Substitutions in a minibinder against a cytochrome P460 family protein

The target is a cytochrome P460 family protein from Alphaproteobacteria, or possibly one domain of it, and the binder is a helical miniprotein of 86 residues. All structures and effects described here are a model's predictions, plausible but untested by experiment.

Target sequence: MFETMKAAYAKSDKGDASGYSNWRQYSTQAYVSDTHGGRYVQNWGNSAAKAYGLYENAGTFPPGAKLGKDSFGVNAKGDVSVGPLFLMEKMQAGFNPDSDDWRYTMVMPNGSVFGTTNGAGSDNVAFCIGCHQSVTPEQDNVMLLPEEYRVK

Starting design: SRRRRKEIVRENARKSPNTESLREIVKILREVVEDSSSSEDFFGKLNEQHMDIVIDIAFIYSDLKLAGIKTAREFVDLLDEVAREQ

Here is the predicted structure of the unmutated complex.
Amino acid sequence: MFETMKAAYAKSDKGDASGYSNWRQYSTQAYVSDTHGGRYVQNWGNSAAKAYGLYENAGTFPPGAKLGKDSFGVNAKGDVSVGPLFLMEKMQAGFNPDSDDWRYTMVMPNGSVFGTTNGAGSDNVAFCIGCHQSVTPEQDNVMLLPEEYRVK
Amino acid sequence: SRRRRKEIVRENARKSPNTESLREIVKILREVVEDSSSSEDFFGKLNEQHMDIVIDIAFIYSDLKLAGIKTAREFVDLLDEVAREQ
Repeated sequence: MFETMKAAYAKSDKGDASGYSNWRQYSTQAYVSDTHGGRYVQNWGNSAAKAYGLYENAGTFPPGAKLGKDSFGVNAKGDVSVGPLFLMEKMQAGFNPDSDDWRYTMVMPNGSVFGTTNGAGSDNVAFCIGCHQSVTPEQDNVMLLPEEYRVK
Repeated sequence: SRRRRKEIVRENARKSPNTESLREIVKILREVVEDSSSSEDFFGKLNEQHMDIVIDIAFIYSDLKLAGIKTAREFVDLLDEVAREQ
């Protein structure tokens, strides 16, 4: 399944859609996310997001920090399908105060970009901001994967 | 075309990990869209009231936007039509 997701997102001209798979993986296995459509997800972060590995102690992420969550769905018959790729990038101060300068991007399995904060389709991803604000300021809008699936 | 849009709805319903029927989903979406002033407002309210399905709904909506739908109301109307044909 991982190679299928990589191939799907690589259709995008968004560089992170193919590059995220070289980031550090913080999940020991795919797990079901209650907050991302009941799909199996994995958690990734680039070098600037290394504080994610401190989990509850991560603090505020610096500009250039990138977090990724790929996904796949399993239907009632057990059929597997690629889900969206969810990207968060901490931008420079002042980018978007309402999101604490996080840029959200949702990449579809066909490689198209559904939306990106302050870019094309930004109203399509505005709801991500509202949900992620529930963990600020303590977690800087970053939701943590369940403890049992964390890399140590 | 409307035929292709309906095919997209059926394919997504078949692939969805959500066990709720399309008719049950449409009831939820209708209530939310009737209280909404925009697609942004629709997804914001859906996230507040039905967080467990909002991403799955956004996924289907994004496919249909690529196929030419323009509004959350058009989206819900199409899903409703497909649900009634089942």

The starting design meets the target mainly through helix 4. Binder I55 rests against target H36, F86 and F127, binder F59 lies against target R39, P84, M108 and P109, and binder D56 forms a salt bridge with target R39. Farther along the helix, Y61, S62 and L66 reach a patch formed by target M108, S112 and F114. Helix 3 adds contacts around target F127, while binder R14 in helix 1 and P17 in the following loop touch target N75 and G38, respectively.

Each mutant is compared with its parent, the best design so far. Residues belong to the binder unless marked as the target's.

1. F59L changes a helix 4 residue whose ring lies against target R39, P84, M108 and P109. The modelled interaction gets much stronger, and this mutant becomes the parent. Leucine keeps all those partners except target R39. Nearby, I55 gains target R39 and P84, F43 reaches target F114, and I55 and A58 leave target F127. The smaller side chain probably fits the nonpolar proline and methionine surface better, letting its neighbours resettle.

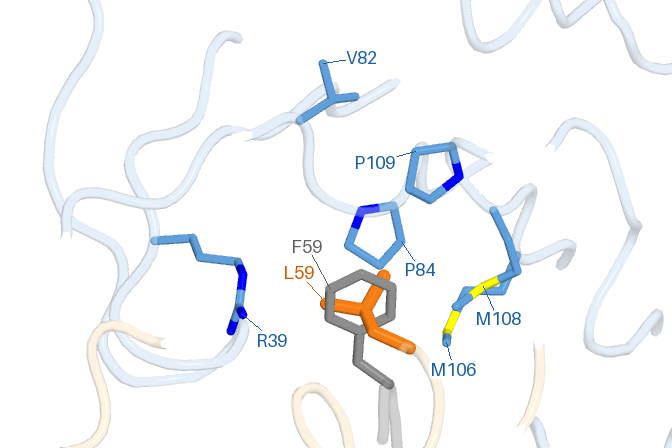
F59L is shown with the old side chain in gray, the new one in orange and target residues, including R39, P84, M108 and P109, in blue. Here and below, any dashes link polar atoms that lie close in one sampled model; only those that persist from model to model count as bonds in the text.

2. Y61L+S62V alters helix 4, where Y61 touches target F114, and S62 now touches target M108 and hydrogen bonds to target N110 and S112. The pair is expected to reduce affinity and is dropped. Both nonpolar contacts survive, and F43 gains target N124, but valine has no hydroxyl to make the serine's bonds. That loss is a plausible cause, although Y61L may contribute.

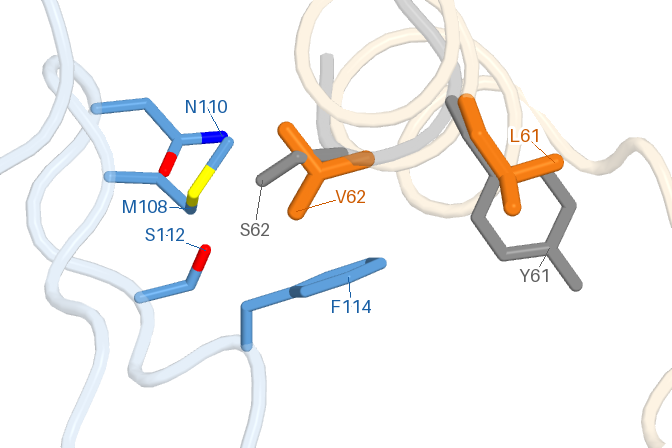
Y61L+S62V is shown beside target M108, N110, S112 and F114.

3. P17D replaces a loop proline that rests on target R39 in the parent. The mutant is predicted to bind worse, so proline stays. Aspartate hydrogen bonds to the backbone of target A76 instead, while I55 loses target G37 and R39 and regains target F127. The new bond apparently cannot make up for proline's packing or its stiffening of the loop.

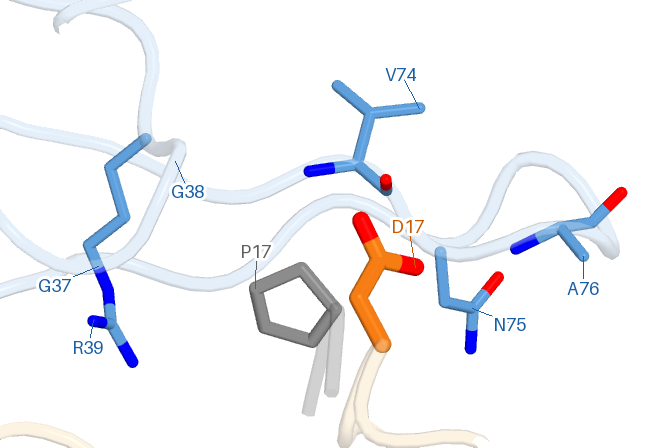
P17D is shown with target G37, R39, N75 and A76.

4. M51V+A58L changes a loop methionine with no lasting target contact and a helix 4 alanine that touches target F114. The modelled interaction gets weaker, and the parent stands. V51 only grazes target T35. L58 spreads across target M106, F114 and F127, but F43 loses target F114 and V54 loses target F127. Leucine may be crowding out its neighbours, though its effect is not isolated.

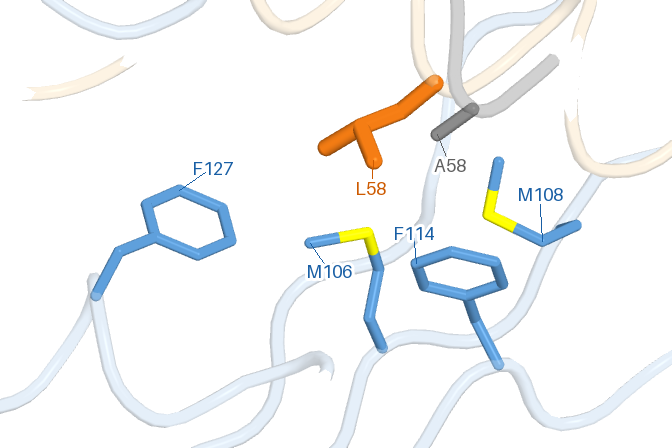
A58L is shown among target M106, M108, F114 and F127.

5. N47G removes a helix 3 side chain that lies against target F127. This is expected to enhance affinity, and the mutant becomes the parent. Glycine hardly reaches that ring, while F43 gains a contact with target N124. Glycine usually destabilizes a helix, but here the freed space may let helix 3 sit more comfortably against the target.

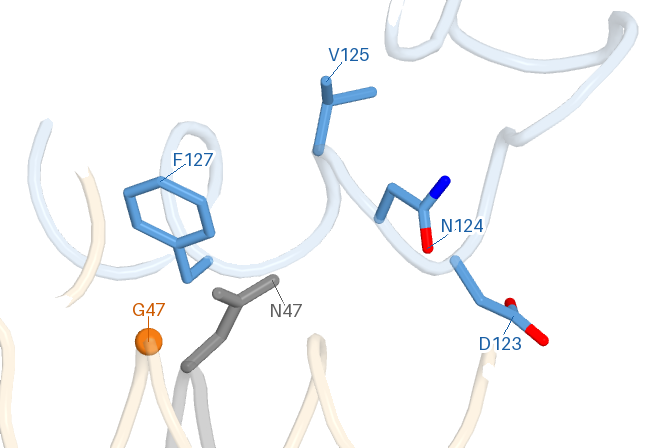
N47G is shown near target D123, N124, V125 and F127.

6. L66Q puts an amide in place of a helix 4 leucine that touches target N110. Predicted binding is essentially unchanged, and leucine is retained. Glutamine keeps the contact and adds a hydrogen bond to the backbone of target N110. Such a bond may do little more than replace one made with water.

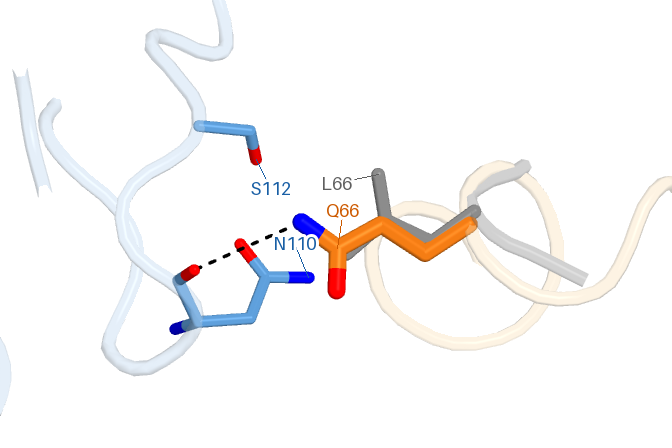
L66Q is shown beside target N110 and S112.

7. S16F enlarges a loop serine that just brushes target N75. The model predicts worse binding, so serine stays. Phenylalanine makes the same marginal contact, and the interface offers no clear explanation. The ring may simply suit this loop poorly.

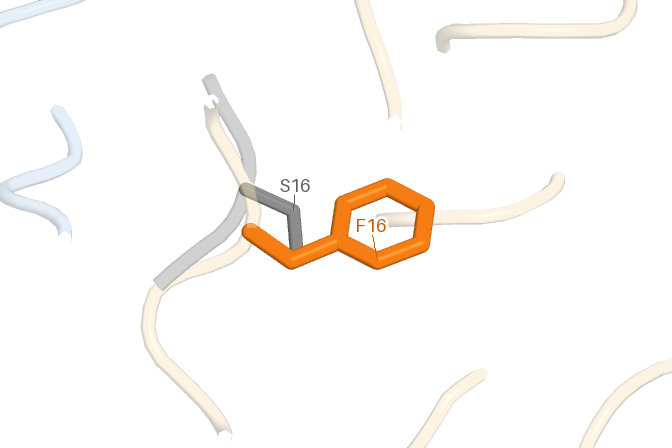
S16F is shown with no target residue close enough to draw.

8. R3E+R5M replaces two helix 1 arginines, neither in sustained contact with the target. Affinity is expected to fall, and neither substitution is kept. The new residues also stay clear of the target. Elsewhere, N18 gains a hydrogen bond to the backbone of target G37, while I55 loses target G37 and M106. The effect seems indirect, perhaps arising from altered charge or helix packing.

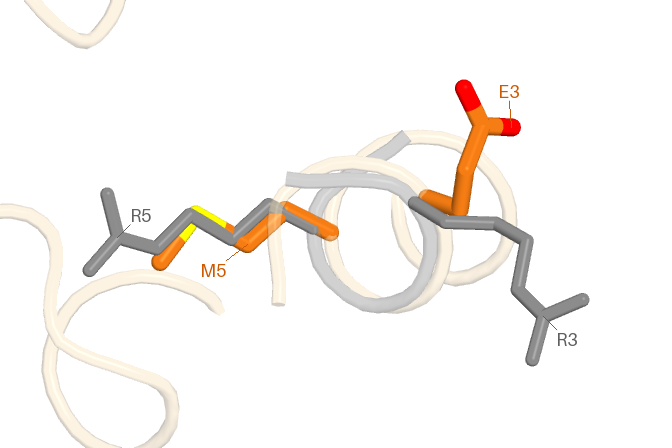
R3E+R5M is shown with no target residue within drawing range.

9. I55L+S62H changes two helix 4 residues. I55 nestles among target H36, G37, R39, P84, F86 and M106, while S62 touches target M108 and bonds to target N110 and S112. The modelled interaction gets much weaker, and the pair is discarded. Leucine loses target G37, R39 and P84. Histidine gains target F114 and keeps the bond to target S112, but of the bonds to target N110 only the backbone one remains. Either the altered branching at 55 or the bulk at 62 could be responsible.

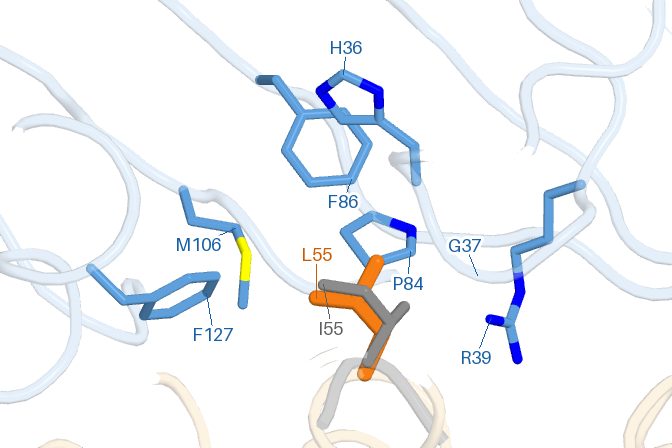
I55L is shown among target H36, G37, R39, P84, F86 and M106.

10. I55K puts a charge in place of the same isoleucine, in the pocket around target H36, P84 and F86. The mutant is predicted to bind worse and is set aside. Lysine lies along target H36, F86, M106 and F127 and bonds to the backbone of target T35, while S62 loses its bond to target S112. Like leucine, lysine misses target G37, R39 and P84, suggesting that isoleucine's branch near the backbone helps fill this pocket.

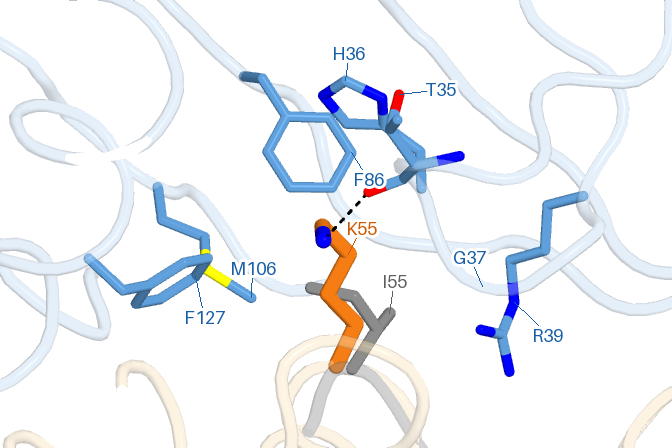
I55K is shown with target T35, H36, F86, M106 and F127.

11. P17H+S62Y replaces the proline resting on target R39 and the serine bonded to target N110 and S112. A large drop in affinity is expected, so the parent remains. Histidine only skims target R39, V74 and N75. Tyrosine covers target M108, S112 and F114 and keeps the backbone bond to target N110, but the serine's other bonds disappear. Extra packing may be a poor trade for them, though losing proline probably costs something too.

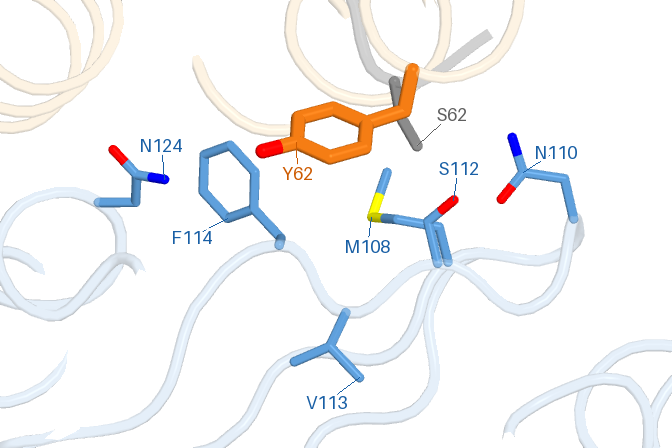
S62Y is shown beside target M108, N110, S112 and F114.

12. R4K exchanges a helix 1 arginine that has no persistent target partner. The modelled interaction holds steady, and the substitution is not adopted. Lysine finds no partner either, and preserving the charge away from the interface presumably disturbs little.

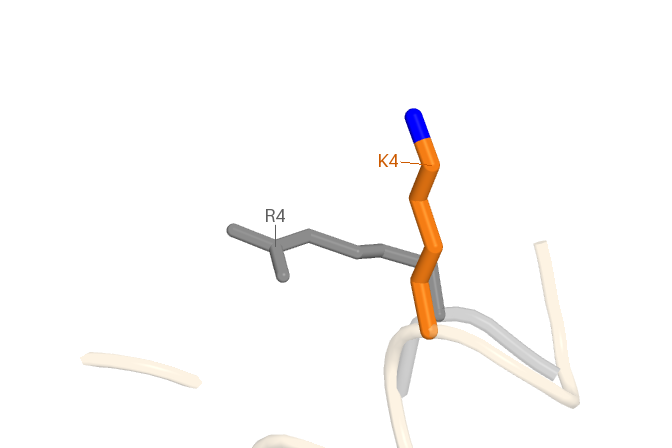
R4K is shown with no target residue near enough to include.

13. G47Y places an aromatic ring at the helix 3 glycine that skims target F127. Predicted binding worsens, so glycine stays. Tyrosine does lie against target F127, but V54 loses that contact and F43 loses target N124. Since glycine also outperforms asparagine, a side chain here seems to obstruct better packing by neighbouring residues.

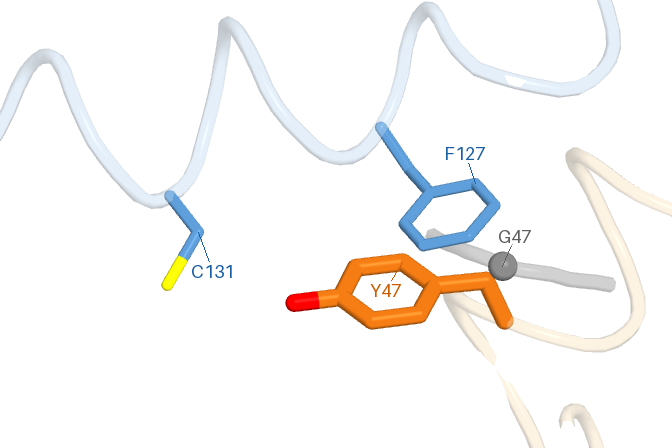
G47Y is shown next to target F127 and C131.

14. D63F replaces a helix 4 aspartate that hydrogen bonds to target N110. This mutant is predicted to bind far worse and is dropped. Phenylalanine rests against target P109 and N110, but the aspartate's bond is gone, and S62 also loses hydrogen bonds to target N110 and S112. S62 and D63 probably form a shared polar network that nonpolar contact cannot replace.

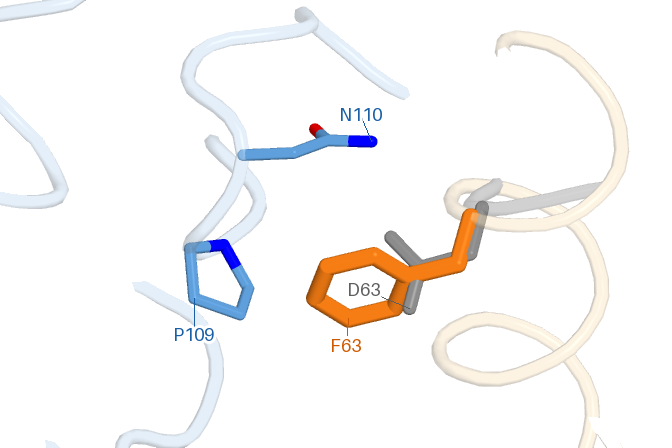
D63F is shown beside target P109 and N110.

15. P17L+A58M changes the proline on target R39 and the alanine on target F114. Together they weaken the modelled interaction, and neither is carried forward. L17 has no stable target contact. M58 reaches target M106, F114, N124 and F127, and Y61 and S62 gain target F114, but I55 loses target G37 and M106. Bulk at 58 may again displace a neighbour, although the missing proline could equally explain the result.

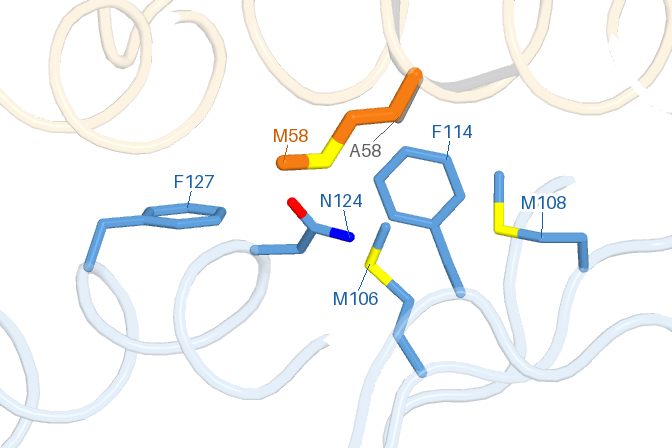
A58M is shown among target M106, F114, N124 and F127.

16. M51K replaces the loop methionine, which in this parent touches target C131. Expected affinity stays about level, and methionine is retained. Lysine makes no lasting target contact, while I55 picks up target F127. The methionine's contact therefore seems either minor or easily compensated.

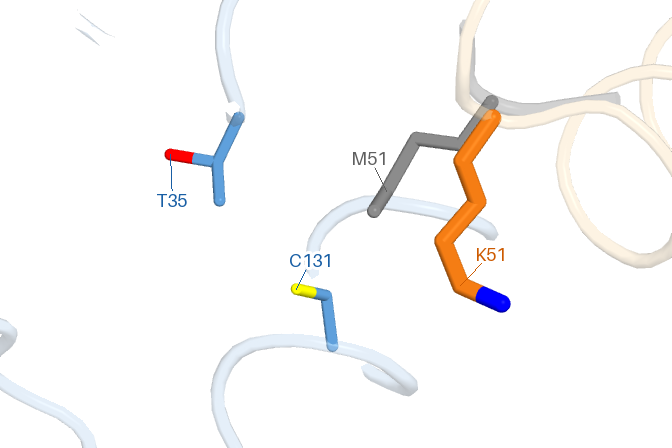
M51K is shown near target T35 and C131.

17. K15T shortens a helix 1 side chain that lies against target S81. The mutant is predicted to bind about as well as the parent, which stays in place. Threonine only brushes target N75, D79 and S81, while P17 gains target G73 and I55 gains target F127. Lysine's positive charge appears dispensable here.

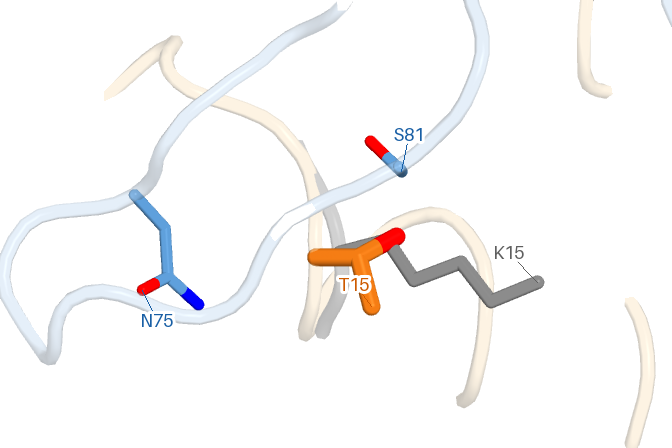
K15T is shown with target N75 and S81.

18. E40N neutralizes a helix 3 glutamate that sits against target D123. The modelled interaction shows no real change, so glutamate remains. Asparagine keeps the same contact. Neighbouring acids can repel each other, but any repulsion here seems small, perhaps because water screens it.

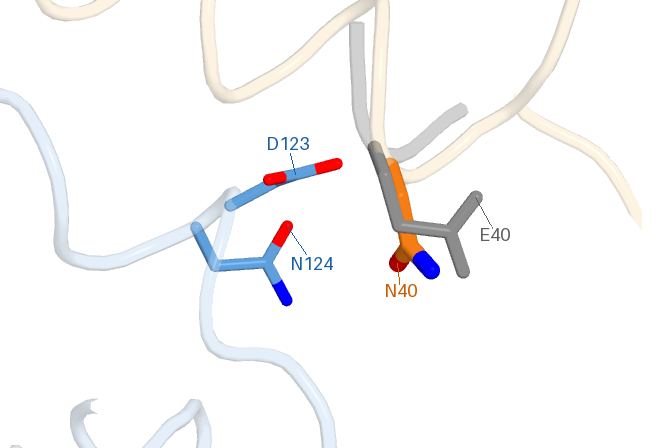
E40N is shown beside target D123 and N124.

19. K15M+S39V changes the lysine on target S81 and a helix 3 serine that grazes target N124. The pair is expected to enhance affinity, and this mutant becomes the parent. Methionine lies against target D79 and S81, valine still only grazes target N124, and P17 gains target G73. A long, uncharged side chain may suit this target strand, but neither substitution is tested alone, so the credit cannot be assigned.

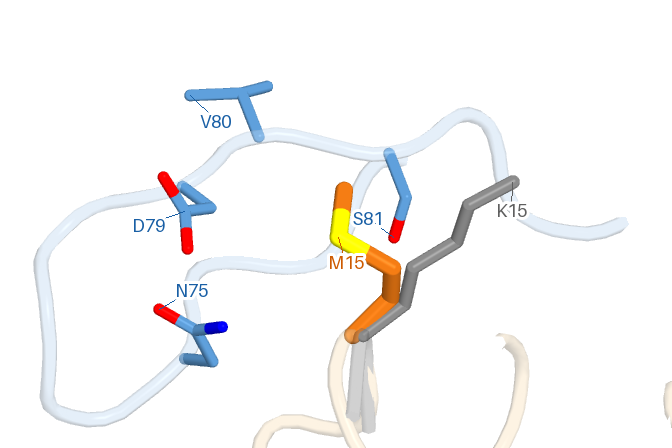
K15M is shown with target N75, D79, V80 and S81.

The best design overall is K15M+S39V+N47G+F59L. It is predicted to bind far better than the starting design, and its interface is modelled with confidence.

Final design: SRRRRKEIVRENARMSPNTESLREIVKILREVVEDSSSVEDFFGKLGEQHMDIVIDIALIYSDLKLAGIKTAREFVDLLDEVAREQ

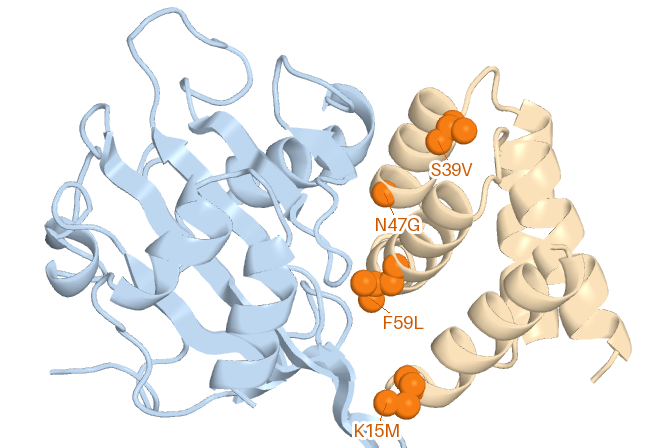
The whole final complex is shown with the target in pale blue, the binder in pale orange and the side chains that differ from the start as orange spheres.

The predictions favor a binder whose helix 4 fits closely against the target's nonpolar surface. They prefer isoleucine at 55, among target H36, P84, F86 and M106, and leucine over phenylalanine at 59, against target P84, M108 and P109. Polar residues complete this face: D56 pairs with target R39, S62 bonds to target N110 and S112, and D63 also bonds to target N110. The case for aspartate at 63 is the most direct, since D56 is never varied and S62 changes only alongside other residues.

Near target F114 and F127, the model favors glycine at 47 and probably alanine at 58, which seem to leave room for F43 and V54. At the edge of the site it prefers proline at 17, and methionine at 15 together with valine at 39. Positions 4, 40, 51 and 66 tolerate the single substitutions tried. The predictions argue against aromatic rings at 16, 47 and 63, lysine at 55, the R3E+R5M pair, and any added bulk that costs the hydrogen bonds to target N110 and S112.